Side-chain swaps in a minibinder against a YCII-related protein

The target was a YCII-related domain-containing protein.

Target sequence: MEAPMKYLILIQSNERSLAVWETLSEQQRFEFGRGHLQLSEEMAKAGVLVSSEGLGDPSLARWVSVRDGKTVASDGPFAEVKEHLAGFYLIDVESLDEAIGWAAKVPDAAYTEVEVRPVLDMSEWEF

Starting binder sequence: MREEVLRRFAEAVLRGLREGRPHELRALFEREARHVFRELSDDGEDAERVAEEAFREMFDRVEERLAR

All structures and binding outcomes described here were computed, and none was measured.

The starting binder served as the first template, the best design so far. The first mutant carried Leu25→Trp/Glu48→Gln. Leu25 had rested against target Trp21 and Arg29, while Glu48 only grazed target Lys45. Predicted binding was far looser than the template's. No reliable complex emerged; tryptophan may have been too bulky, but the swaps were not tested separately.

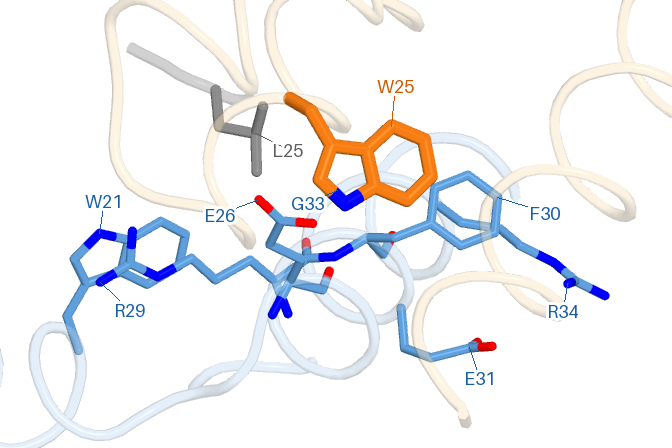
Leu25→Trp overlaid on the template's pose near target Trp21 and Arg29, with the old side chain gray, the new one orange and target residues blue. In every panel, a dashed line is a polar contact in that particular model; only those that persist from model to model count as bonds in the text.

Phe29→Trp enlarged a binder ring that lay against target Phe30, Gly33 and Arg34. With this swap, engagement was expected to be severely impaired. The binder could not be placed with confidence, suggesting that the shallow surface over target Gly33 suited phenylalanine better than the larger indole.

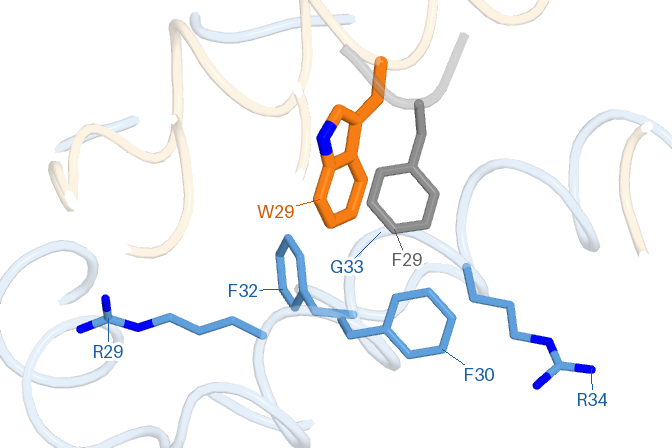
Phe29→Trp beside target Phe30, Gly33 and Arg34.

Arg26→Leu/Phe55→Asn altered two binder helices. Arg26 had touched target His36, Glu53, Gly54 and Tyr89 and hydrogen-bonded to the target backbone at Glu53 and Phe88; Phe55 had touched target Glu41. As modelled, the pair appeared to impair binding. No dependable pose showed which swap mattered.

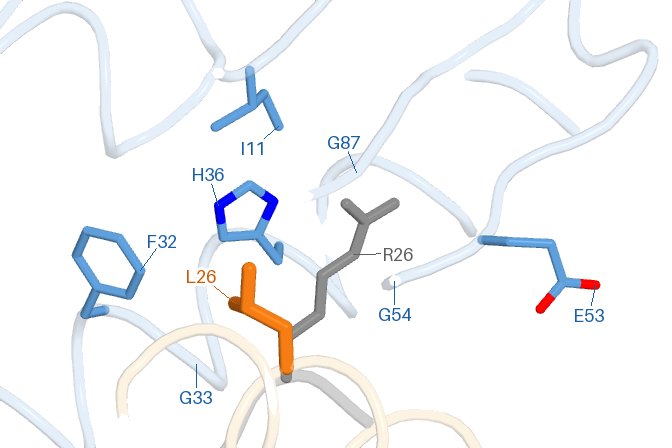
Arg26→Leu in the double mutant, near target His36, Glu53 and Gly54.

Arg26→Leu was then made alone, replacing the same arginine beside target His36 and Glu53. The predicted change in binding was a decrease, so this swap sufficed to do harm. The pose was again uncertain, but short, branched leucine plausibly lacked the reach for this pocket.

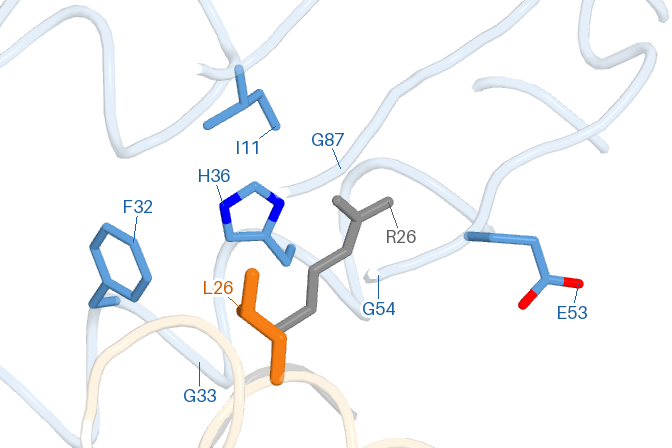
Arg26→Leu alone, near target Ile11, His36 and Glu53.

Phe29→Asn/Glu63→Trp replaced the ring over target Gly33 and a glutamate that touched target Phe30 and formed a salt bridge with target Arg34. This mutant was predicted to bind far worse. It had no trustworthy pose, and losing either the aromatic packing or the charge pair could have been responsible.

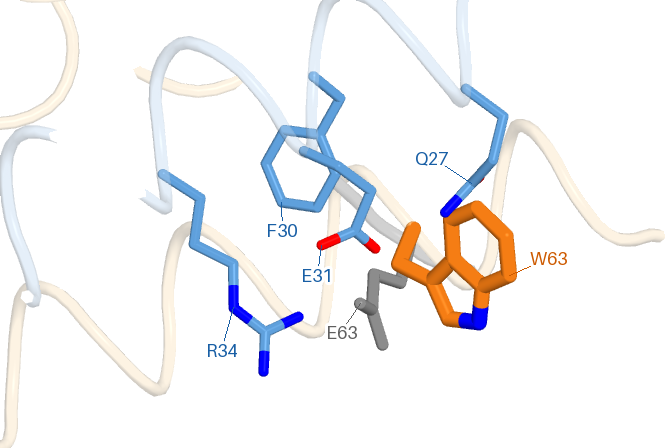
Glu63→Trp overlaid on the template's pose near target Phe30 and Arg34.

Leu17→Val shortened a residue in the binder's first helix that contacted target Arg29 and Phe30. In the prediction, the mutant looked like a better binder, and it became the template. Valine kept both neighbours and added target Glu26, while binder Val13 reached target Phe30 and binder Arg26 shifted toward target Ile11 and Phe32. The smaller side chain may have let the helix settle closer.

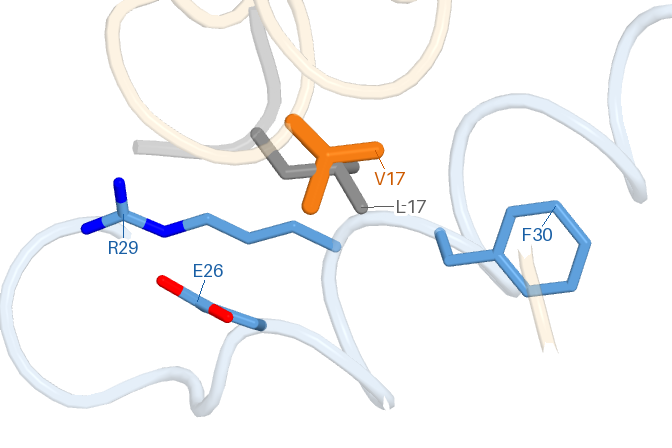
Leu17→Val beside target Glu26, Arg29 and Phe30.

Phe37→Arg/Val62→Ile changed a phenylalanine with no lasting target contact and a valine that touched target Phe30. Computed binding was about the same as that of the template, which was kept. Arg37 found no steady partner and Ile62 met the same ring, which apparently tolerated a slightly larger aliphatic neighbour.

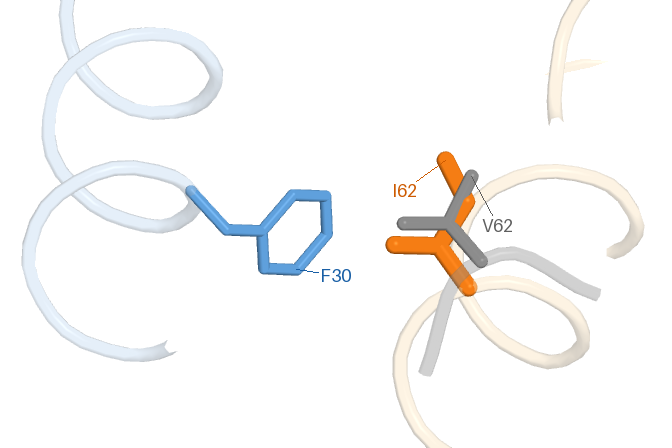
Val62→Ile beside target Phe30.

Next came Arg26→Met/Met58→Ile. Arg26 now touched target Ile11, Phe32 and His36 and paired with target Asp108; Met58 had no steady target contact. With these swaps, engagement was expected to be enhanced, and both were carried forward. Met26 lay against target His36, Glu53, Gly54 and Tyr89, while Ile58 stayed off the interface. A long, flexible, uncharged chain probably suited the pocket, although an indirect contribution from Ile58 could not be excluded.

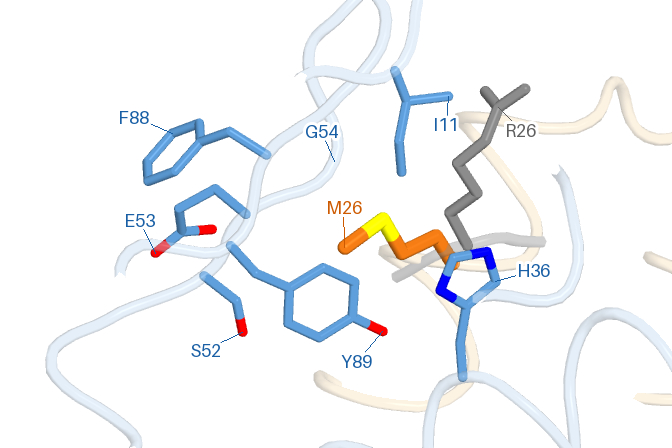
Arg26→Met among target His36, Glu53, Gly54 and Tyr89.

Met26→Asn put a short amide into that same pocket. The modelled swap appeared to weaken binding. Asn26 touched only target Phe32 and His36, losing Glu53, Gly54 and Tyr89, which supported the idea that the site needed length and nonpolar surface.

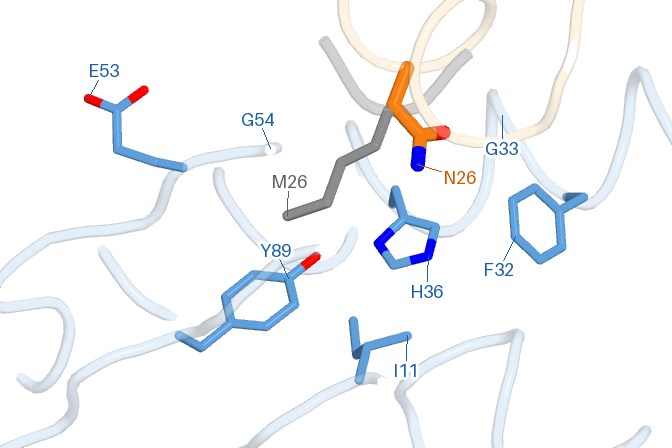
Met26→Asn near target Phe32, His36 and Tyr89.

Phe29→Trp/Glu52→Tyr changed the ring lying on target Phe30, Gly33, Arg34 and Leu37, together with the salt-bridge partner of target Lys45. The computed change in binding was a large decrease. Trp29 lost target Arg34, Tyr52 touched target Glu41 in place of the bridge, and binder Leu25 and Ala33 each lost a contact. Given its earlier result alone, tryptophan probably explained much of the decline.

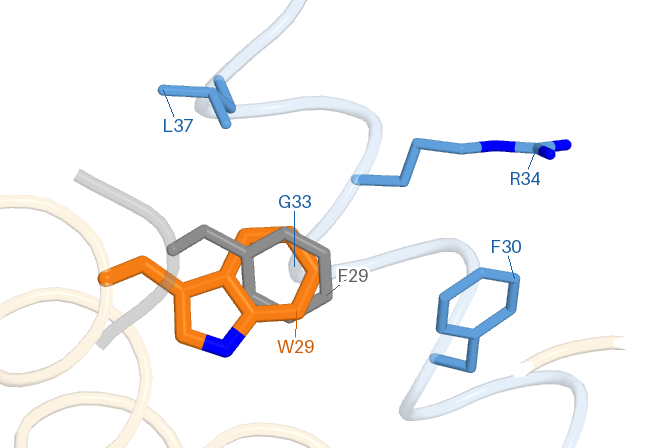
Phe29→Trp beside target Phe30, Gly33, Arg34 and Leu37.

Val62→Lys placed a charge where valine had met target Phe30. This mutant was predicted to bind much worse. Lys62 made no steady contact, and binder Glu52 switched its salt bridge from target Lys45 to target Arg34. Burying a charge is costly, so lysine may have displaced the binder's third helix.

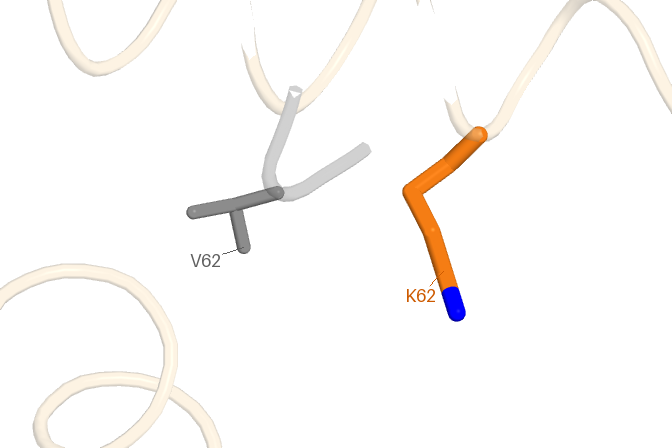
Val62→Lys with the template overlaid on the new pose and no target residue close enough to draw.

Gly20→Ile/Leu66→Lys altered a loop glycine whose backbone hydrogen-bonded to target Trp21 and a leucine touching target Glu26, Gln27 and Phe30. As modelled, it looked like a far worse binder than the template. No reliable pose was found. Another lysine beside target Phe30 was one possible cause, and a β-branched residue straining the loop was another.

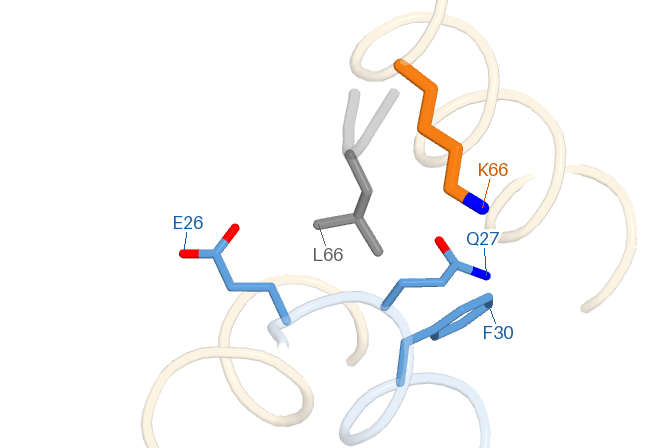
Leu66→Lys overlaid on the template's pose near target Glu26, Gln27 and Phe30.

Arg21→Tyr/Pro22→Leu replaced the salt-bridge partner of target Asp57 and a proline nestled against target Trp21 and Phe32. Predicted binding was much looser than the template's, with no well-defined complex. Losing the charge pair, or the proline that began the binder's second helix, may have unsettled this corner.

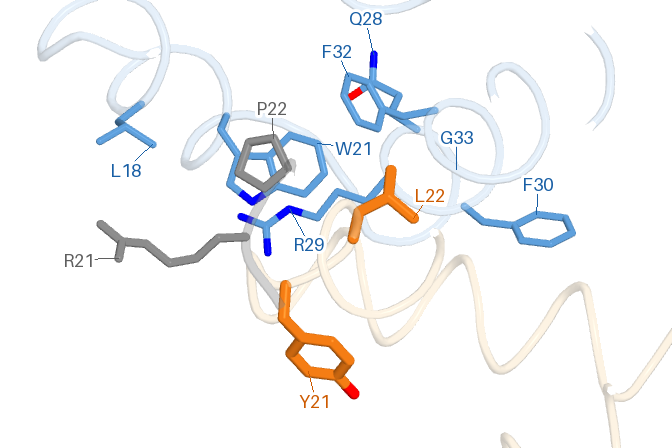
Arg21→Tyr/Pro22→Leu overlaid on the template's pose near target Leu18, Trp21 and Phe32.

Gly20→Leu/His23→Asn changed the glycine bonded to target Trp21 and a histidine touching target Gly56, Asp57 and Ala86. With this pair, engagement was expected to improve, and the mutant became the template. Leu20 kept the backbone bond, while Asn23 retained target Ala86 and hydrogen-bonded to the backbone of target Leu55. That new bond was a plausible source of the gain, though neither swap was isolated.

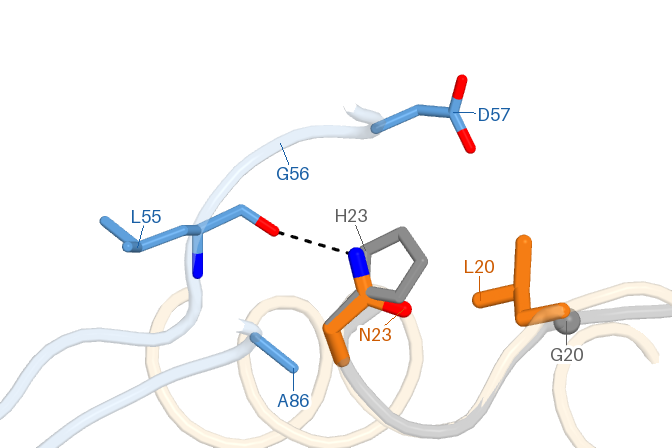
Gly20→Leu/His23→Asn with target Leu55, Gly56, Asp57 and Ala86.

Leu20→Met varied a residue whose only target contact was its backbone bond to Trp21. The modelled swap appeared to leave binding unaffected, so leucine stayed. Methionine made the same bond, suggesting that neither side chain contributed much directly.

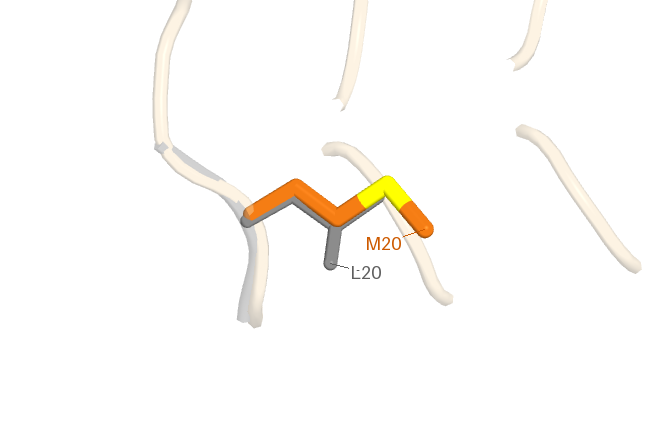
Leu20→Met, with no target residue close enough to draw.

Glu30→Leu/Phe37→Arg replaced a glutamate close to the like charge of target Glu53 and a phenylalanine without a steady partner. The predicted change in binding was an increase, and both swaps entered the template. Leu30 rested on target Ser52 and Glu53, and Arg37 formed a salt bridge with target Glu41. Relief of repulsion probably helped. Arg37 had brought no gain in its earlier pairing, but it had formed no bridge then, so both swaps may have contributed here.

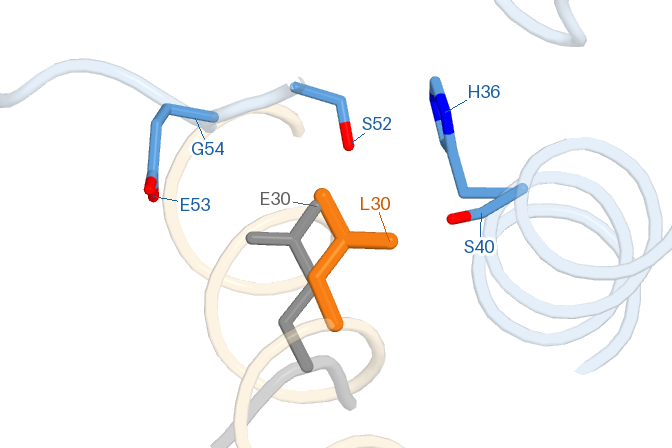
Glu30→Leu beside target Ser52 and Glu53.

Asn23→His/Met26→Gln changed the asparagine bonded to target Leu55 and the methionine contacting target Ile11, His36, Glu53, Gly54 and Tyr89. This mutant was predicted to bind worse. His23 traded its hydrogen bond for one to target Asp108, and Gln26 kept only target His36, to which it hydrogen-bonded. The new polar contacts apparently did not repay the lost packing and backbone bond.

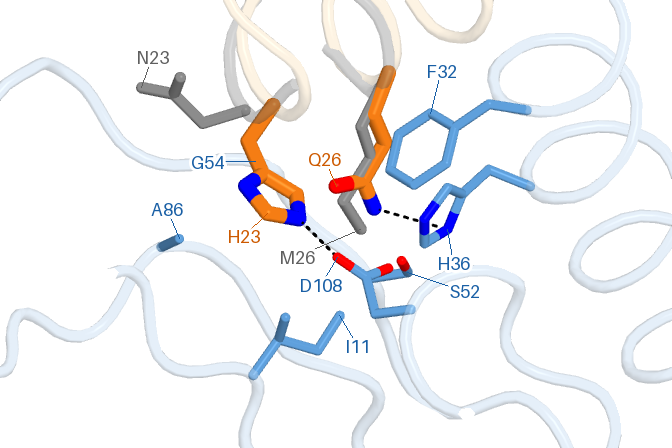
Asn23→His/Met26→Gln near target His36, Ala86 and Asp108.

Phe55→Tyr added a hydroxyl to a ring lying against target Leu37 and Glu41. In the prediction, it looked like neither a better nor a worse binder, and the template was retained. Tyr55 kept both contacts and hydrogen-bonded to target Glu41, perhaps merely replacing bonds to water.

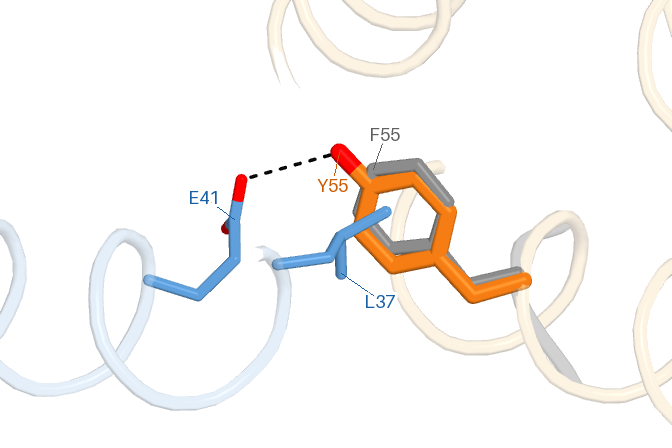
Phe55→Tyr beside target Leu37 and Glu41.

The best design overall carried Leu17→Val/Gly20→Leu/His23→Asn/Arg26→Met/Glu30→Leu/Phe37→Arg/Met58→Ile. It was predicted to bind far better than the starting binder, with a confidently modelled interface.

Final binder sequence: MREEVLRRFAEAVLRGVRELRPNELMALFLREARHVRRELSDDGEDAERVAEEAFREIFDRVEERLAR

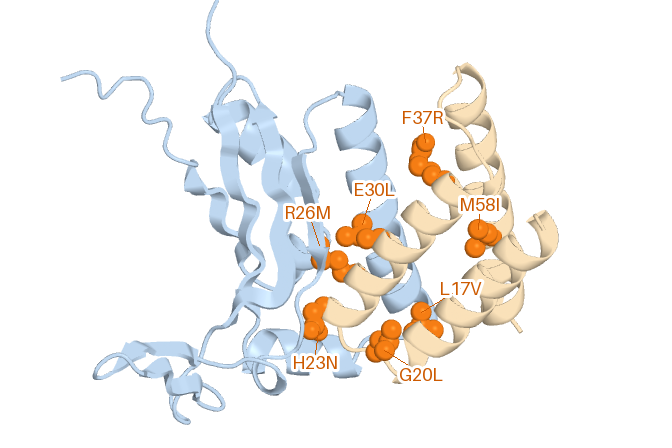
The final complex, with the target pale blue, the binder pale orange and side chains that differ from the start as orange spheres.

The predictions favored a nonpolar binder face along the target helix bearing Phe30, Gly33 and Leu37. Binder Phe29 lay at its centre, with Val17, Leu25, Phe59, Val62 and Leu66 around it. In the pocket by target His36 and Tyr89, designs with long, uncharged methionine at binder position 26 fared best. Around this core, the favored design had Asn23 bonding to the target backbone, leucine rather than an acid at position 30, and salt bridges from binder Arg21, Arg37, Glu52 and Glu63 to target Asp57, Glu41, Lys45 and Arg34, respectively.

The predictions argued against tryptophan at binder position 29, leucine or asparagine at 26, and lysine at 62. Less certainly, because they were tried only in pairs, they also disfavored tryptophan at 25, glutamine at 26, lysine at 66, and replacing binder Arg21 and Pro22.